# Reading mutations in a minibinder against GreA

The target was transcription elongation factor GreA from Polaromonas naphthalenivorans.

Target sequence: MATLPITKRGAEKLKAELHNLKTVQRPWVINAISEARAQGDLSENAEYEVAKDRQGFIEGRIQEIEGKLSAAQVIDPTTFETGTRVVFGSTVKLEDEATGDSVTYQIVGEDEADIKLGLVNIGSPIARALIGKDEGDSAEVQAPGGIRRYEIVTVLYI

Starting binder sequence: QPLSPEIEEYRMKFLMAWVKNSEKKMRRGKATVEEALARAEPRFNEEEMALAREALEAFRAAQQ

Structure prediction before any mutation:
Amino acid sequence: MATLPITKRGAEKLKAELHNLKTVQRPWVINAISEARAQGDLSENAEYEVAKDRQGFIEGRIQEIEGKLSAAQVIDPTTFETGTRVVFGSTVKLEDEATGDSVTYQIVGEDEADIKLGLVNIGSPIARALIGKDEGDSAEVQAPGGIRRYEIVTVLYI
Amino acid sequence: QPLSPEIEEYRMKFLMAWVKNSEKKMRRGKATVEEALARAEPRFNEEEMALAREALEAFRAAQQ
């Protein structure tokens, strides 16, 4: 297995970022560097220093995104056969059995994970506890405060 | 269209660096506020231009 999974939505987001970096951000910073140099004195040139640092970030991010996209296996959950099993790309509604609190996560690739948006890494403890389960099953997750039990209330391929 | 917070942060950092350079030239008598803002116009959006003008005019006033 030489590739890492990413959802179709995640891949499209990376491609959009790459396009913006190449067509908007890179030209902007190249021009900023040129203007800073045209002032003739690079000693203590704050414009030059800030722009050069930004250029390094932009070029590094471009290389990173290109590497990720070239190595990725794109998976589109909306094409899955109807089912209730938790697989990569599934969106799962969970209920904490101790508190009754609900949370909804989508199991995604490492490169698109963002817990703040409910996108959990396929390699995370919670995703590993959920993969292979079905609606109605319980999953136990090791957490800093002890083991937490969740009921898998709903599984969607969206 | 709003810029992402990350890009907005960078553009503000650059604006501050640009103001610092421009103030240095003005202190040395090598540029007026009007000349500095003309250099900035092709680079900065309206909000950035307003902030740049405010900063340089305040600097000029303080040099009395």

All structures and binding effects described here were predicted by computation, and none was measured.

## 1. Tyr10 to Lys

Binder Tyr10 to Lys had a strongly unfavorable predicted effect on binding. In the first helix, the tyrosine had rested against target Trp28, Val50 and Arg54, whereas the variant could not be placed reliably. A flexible, positive side chain was probably a poor substitute for a ring beside the target's arginine.

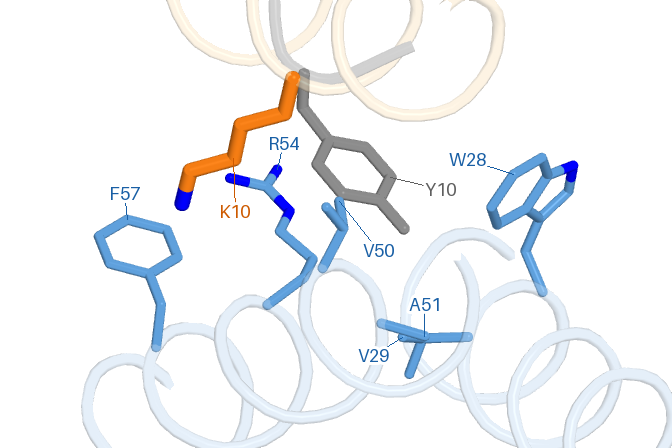
Tyr10 to Lys, overlaid on the earlier pose, with the old side chain gray, the new one orange and target residues, including Trp28, Val50 and Arg54, blue. These views use one predicted model apiece and draw its polar contacts as dashes; the text follows the consensus of the predictions, so the two can differ.

## 2. Lys30 to Glu

For Lys30 to Glu, the model expected binding to rise. Neither residue at this binder loop position made steady contact with the target, although binder Asn21 gained a hydrogen bond to target Glu47. Any benefit of the charge reversal was presumably indirect. This variant became the parent sequence.

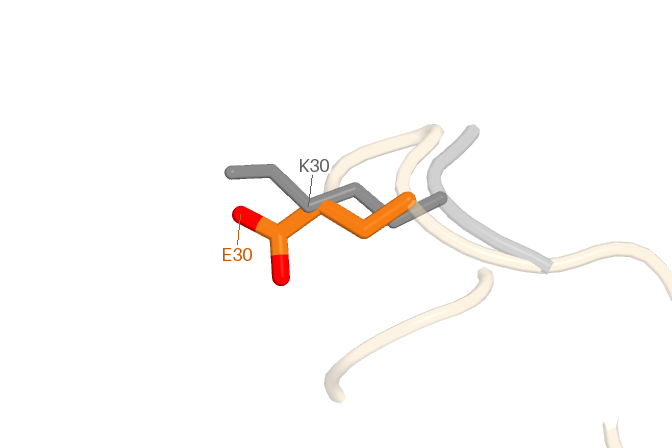
Lys30 to Glu, with no target residue near enough to draw.

## 3. Ala17 to Ser and Arg28 to Met

I'd call Ala17 to Ser with Arg28 to Met a heavy loser for predicted binding. In the binder's first helix, Ala17 had nestled against target Ala46 and Val50, while Arg28 had no lasting contact. No convincing complex emerged. A hydroxyl may have suited that nonpolar patch poorly, but the two mutations were not separated.

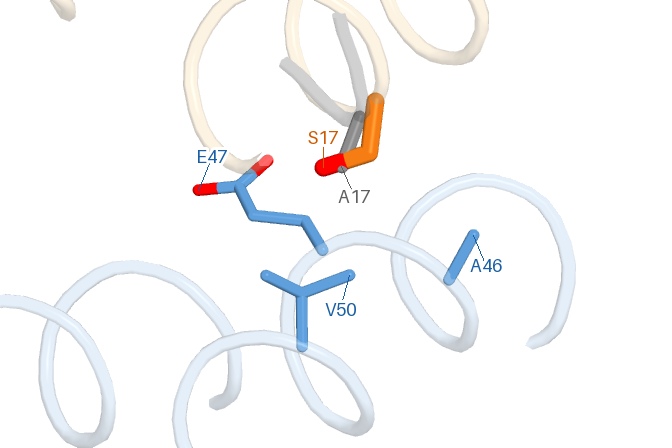
Ala17 to Ser beside target Ala46, Glu47 and Val50.

## 4. Phe14 to Asn

Phe14 to Asn was predicted to strongly disfavor complex formation. From the middle of the first helix, the ring had lain against target Trp28, Ala32, Glu47 and Val50; the small, polar asparagine only grazed Val50. Binder Ile7 and Arg11 also lost their packing, and the salt bridge to target Glu47 passed from binder Arg39 to Arg43. The ring apparently helped seat the surrounding interface.

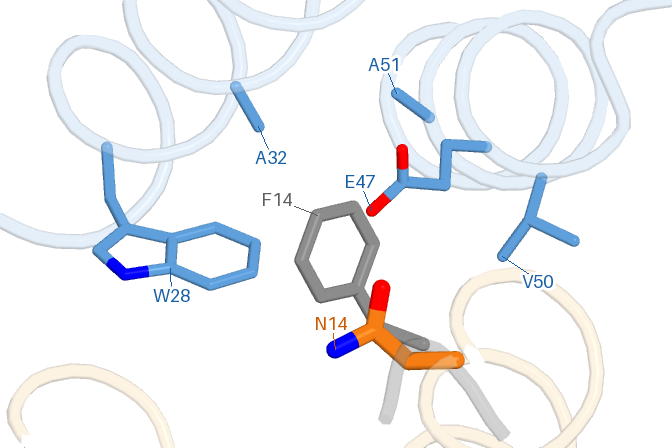
Phe14 to Asn among target Trp28, Ala32, Glu47 and Val50.

## 5. Phe14 to Val

The computed effect of Phe14 to Val was highly unfavorable for binding. No dependable bound arrangement was found. Valine kept the position nonpolar, but its short, branched side chain probably could not span target Trp28, Ala32, Glu47 and Val50 as the ring had.

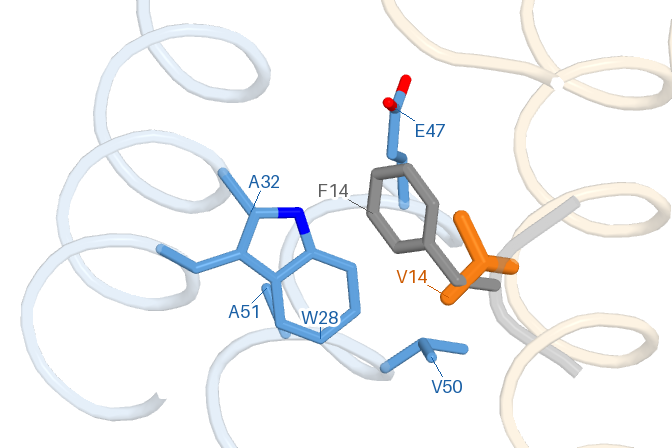
Phe14 to Val facing target Trp28, Ala32, Glu47 and Val50.

## 6. Arg43 to His

With Arg43 to His, binding was expected to fall sharply. This second-helix arginine had packed against target Trp28 and Ala32, hydrogen-bonded to Asn31 and formed a salt bridge with Glu35. The variant's placement was uncertain. Histidine, shorter and mostly uncharged, presumably could not supply the same mix of reach, packing and polar bonds.

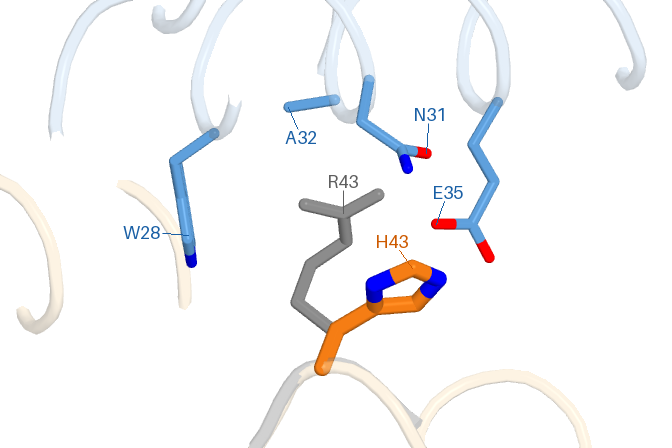
Arg43 to His, overlaid on the earlier pose, near target Trp28, Asn31, Ala32 and Glu35.

## 7. Tyr10 to Phe and Lys20 to Glu

Tyr10 to Phe with Lys20 to Glu came out a winner for modelled binding. Binder Phe10 kept the contacts with target Trp28, Val50 and Arg54, so that packing did not need the hydroxyl. Farther along the helix, binder Lys20 had leaned on target Ala46, which glutamate only brushed. The contacts did not explain the gain, and neither mutation could be credited alone. Both entered the parent sequence.

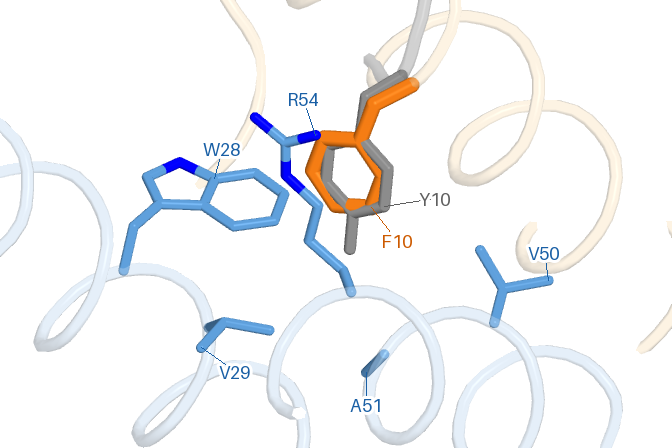
Tyr10 to Phe beside target Trp28, Val50 and Arg54.

## 8. Arg43 to Gly

In the prediction, Arg43 to Gly greatly disfavored complex formation. The arginine's contacts with target Trp28, Ala32, Asn31 and Glu35 gave way to a hydrogen bond between the glycine backbone and Trp28. Losing the side chain was the probable cause, and glycine's flexibility may also have loosened the second helix.

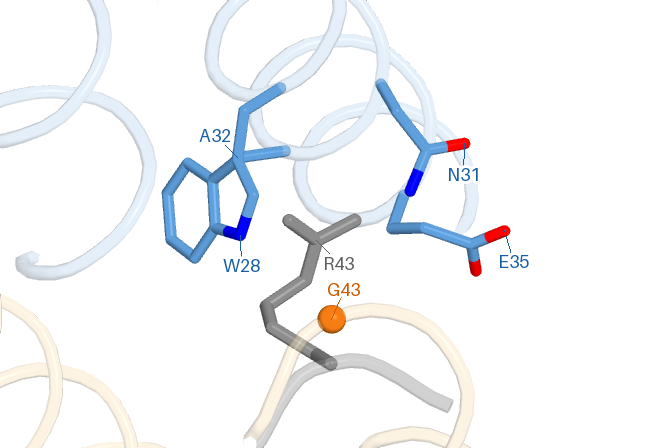
Arg43 to Gly near target Trp28, Asn31, Ala32 and Glu35.

## 9. Phe14 to Leu

Phe14 to Leu was very unfavorable for predicted binding. Leucine still touched target Glu47 but gave up Trp28, Ala32 and Val50. Binder Asn21 and Arg39 also let go of Glu47, while binder Ala17 and Arg43 picked it up. Together with the asparagine and valine variants, this suggested that the site needed a broad, flat ring.

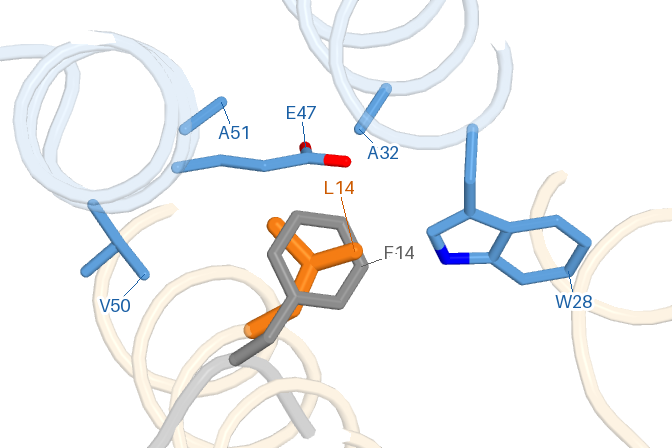
Phe14 to Leu among target Trp28, Ala32, Glu47 and Val50.

## 10. Asn21 to Ile

For Asn21 to Ile, the model expected a steep drop in binding. This first-helix asparagine had hydrogen-bonded to target Asn45, Glu47 and the backbone of Ala46, where a loop runs into a helix. Isoleucine's side chain offered no such bonds, which may be why the variant found no clear position on the target.

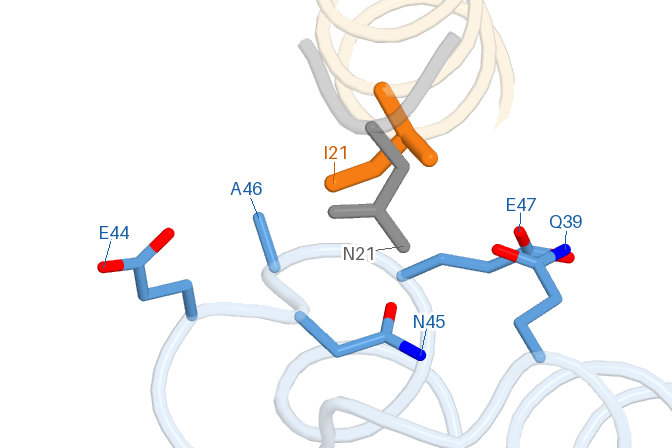
Asn21 to Ile beside target Asn45, Ala46 and Glu47.

## 11. Asn21 to Leu

I'd rate Asn21 to Leu a loser by a wide margin in predicted binding. Although leucine resembles asparagine in shape, the complex could not be modelled with confidence. That pointed to the amide's hydrogen bonds with target Asn45, Ala46 and Glu47 as the feature that mattered.

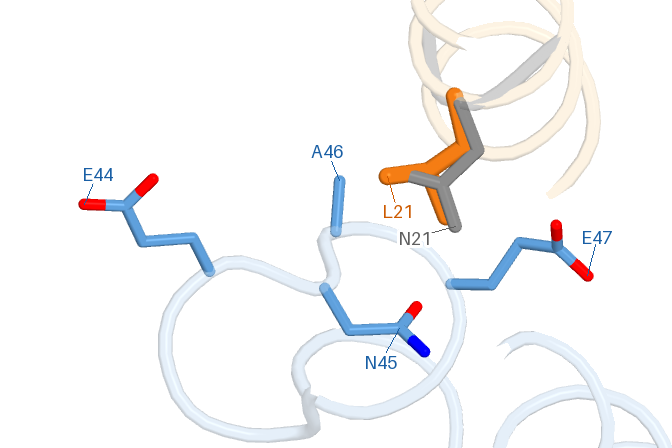
Asn21 to Leu, overlaid on the earlier pose, near target Asn45, Ala46 and Glu47.

## 12. Glu6 to Asp and Phe10 to Tyr

Glu6 to Asp with Phe10 to Tyr was computed to disfavor complex formation. Near the start of the first helix, the shorter aspartate kept the salt bridge to target Arg54 but lost the packing against Phe57. Tyrosine touched the same target residues as phenylalanine had. The shorter reach, the restored hydroxyl or both could have been responsible, and neither mutation was kept.

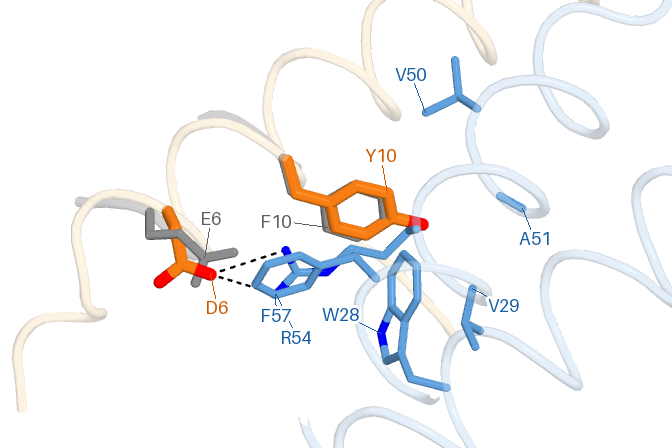
Glu6 to Asp and Phe10 to Tyr with target Trp28, Val50, Arg54 and Phe57.

## 13. Glu8 to Arg

Glu8 to Arg had a favorable predicted effect on binding. This first-helix position had no steady target contact before or after. Elsewhere, binder Arg43 gained a hydrogen bond from its backbone to target Trp28, and its salt bridge with target Glu35 became a packing contact. These shifts did not clearly account for the improvement. The variant became the parent sequence.

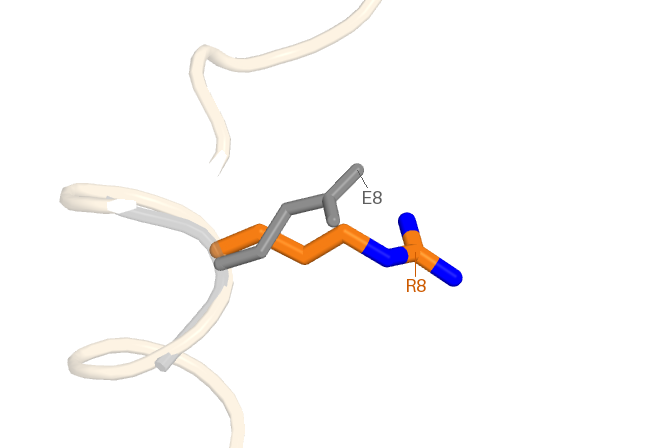
Glu8 to Arg, with no target residue close enough to show.

## 14. Glu6 to Phe

With Glu6 to Phe, binding was expected to fall substantially. Glutamate had paired with target Arg54 and rested on Phe57, whereas the new ring scarcely reached Arg54. Binder Arg39 also lost a hydrogen bond to target Gln39. An acid seemed to suit this spot, even with a target aromatic ring nearby.

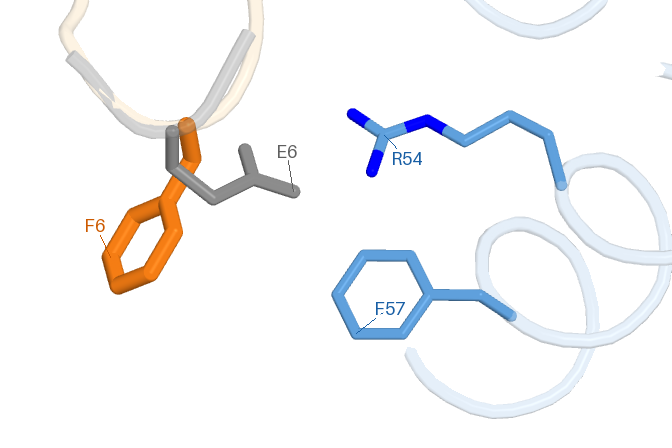
Glu6 to Phe beside target Arg54 and Phe57.

## 15. Phe10 to Ala

I'd call Phe10 to Ala a loser for computed binding. Alanine kept contact with target Arg54 but no longer reached Trp28 or Val50. Binder Phe14 gained packing against target Ala51, while binder Arg39 and Arg43 lost hydrogen bonds to target Gln39 and Asn31, respectively. A methyl group apparently fitted but left much of the ring's patch uncovered.

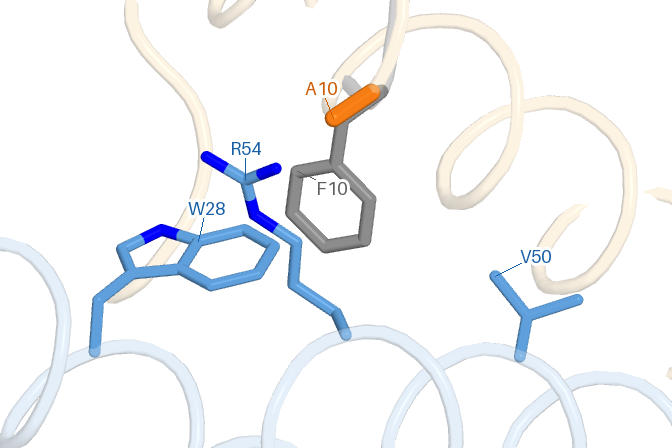
Phe10 to Ala facing target Trp28, Val50 and Arg54.

## 16. Phe10 to Gln and Ala17 to Arg

Phe10 to Gln with Ala17 to Arg was predicted to weigh heavily against complex formation. No trustworthy placement emerged. Glutamine put a polar group where the ring had met target Trp28, Val50 and Arg54, and arginine may have crowded target Ala46 and Val50. Either mutation could have caused the loss.

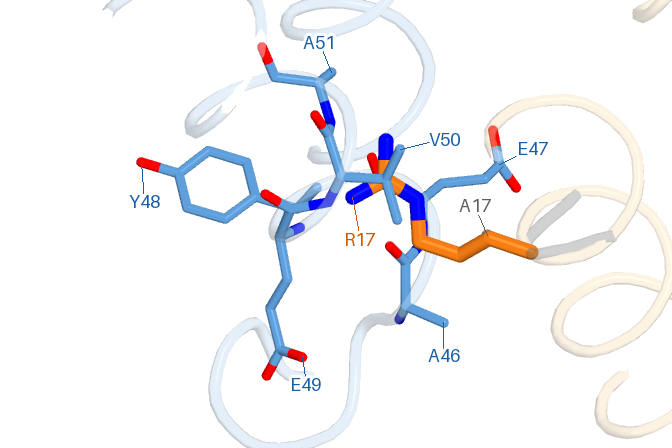
Ala17 to Arg, overlaid on the earlier pose, near target Ala46, Glu47 and Val50.

## 17. Ala17 to Ile

The modelled effect of Ala17 to Ile was unfavorable for binding. Isoleucine kept the contacts with target Ala46 and Val50 and added Glu47. However, binder Lys13 and Phe14 came off Val50, and binder Asn21 lost its hydrogen bond to target Asn45. The extra bulk seemed to gain contact at its neighbors' expense.

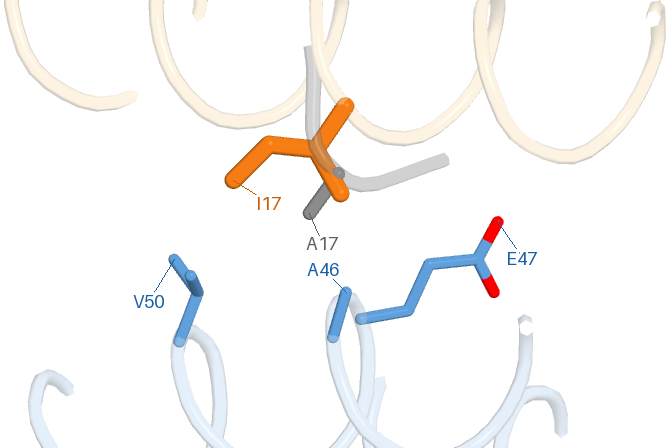
Ala17 to Ile beside target Ala46, Glu47 and Val50.

## 18. Lys13 to Phe

For Lys13 to Phe, the model expected much weaker binding. This first-helix lysine had lain against target Val50, which the ring only skimmed. Binder Phe10 also lost Val50, and binder Asn21 and Arg39 lost contacts, although binder Arg43 gained salt bridges to target Glu35 and Glu47. A slender, flexible chain may have fitted where a rigid ring could not.

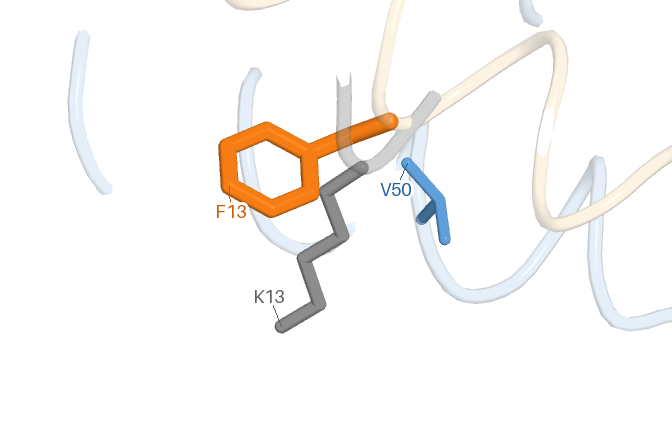
Lys13 to Phe next to target Val50.

## 19. Phe10 to Leu

Phe10 to Leu came out a heavy loser for predicted binding. The ring had covered target Trp28, Val50 and Arg54, and with leucine the binder had no well-defined placement. Nonpolar bulk alone appeared insufficient, though the contacts did not explain why leucine cost more than alanine.

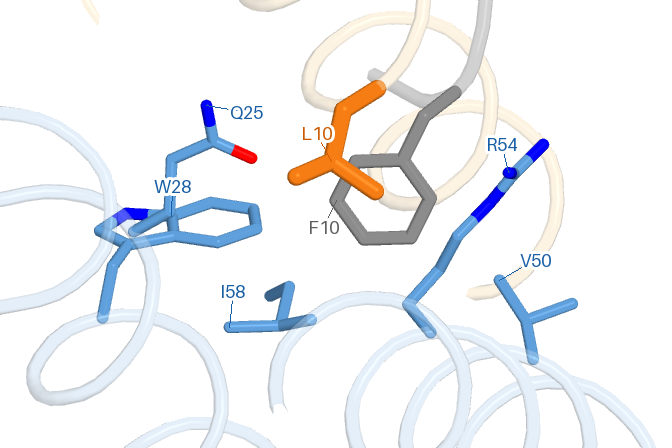
Phe10 to Leu near target Trp28, Val50 and Arg54.

## What GreA wants from a binder

The best design was variant 13, which carried Glu8 to Arg, Tyr10 to Phe, Lys20 to Glu and Lys30 to Glu. Its predicted binding was far better than that of the starting design, and its interface was modelled with confidence.

Final binder sequence: QPLSPEIREFRMKFLMAWVENSEKKMRRGEATVEEALARAEPRFNEEEMALAREALEAFRAAQQ

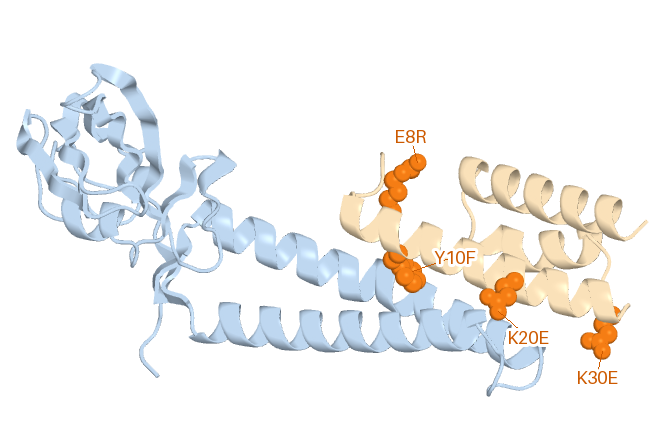
The final complex, with the target pale blue, the binder pale orange and side chains that differ from the start as orange spheres.

The predictions favored aromatic rings at binder positions 10 and 14, lying over target Trp28 and Val50. Phenylalanine served at both and tyrosine was tolerated at 10, while every nonaromatic replacement fared worse. Nearby, they favored a small alanine at binder position 17 and a flexible lysine at 13, with added bulk best avoided.

Around this core, the predictions favored specific polar partners: binder Glu6 for target Arg54, binder Asn21 for target Asn45 through Glu47, and the long binder Arg43 across target Trp28, Asn31, Ala32 and Glu35. They argued against nonpolar replacements at binder positions 6 and 21 and against shortening 43. Every predicted gain preserved this arrangement and included a charge reversal at its edge or away from the target.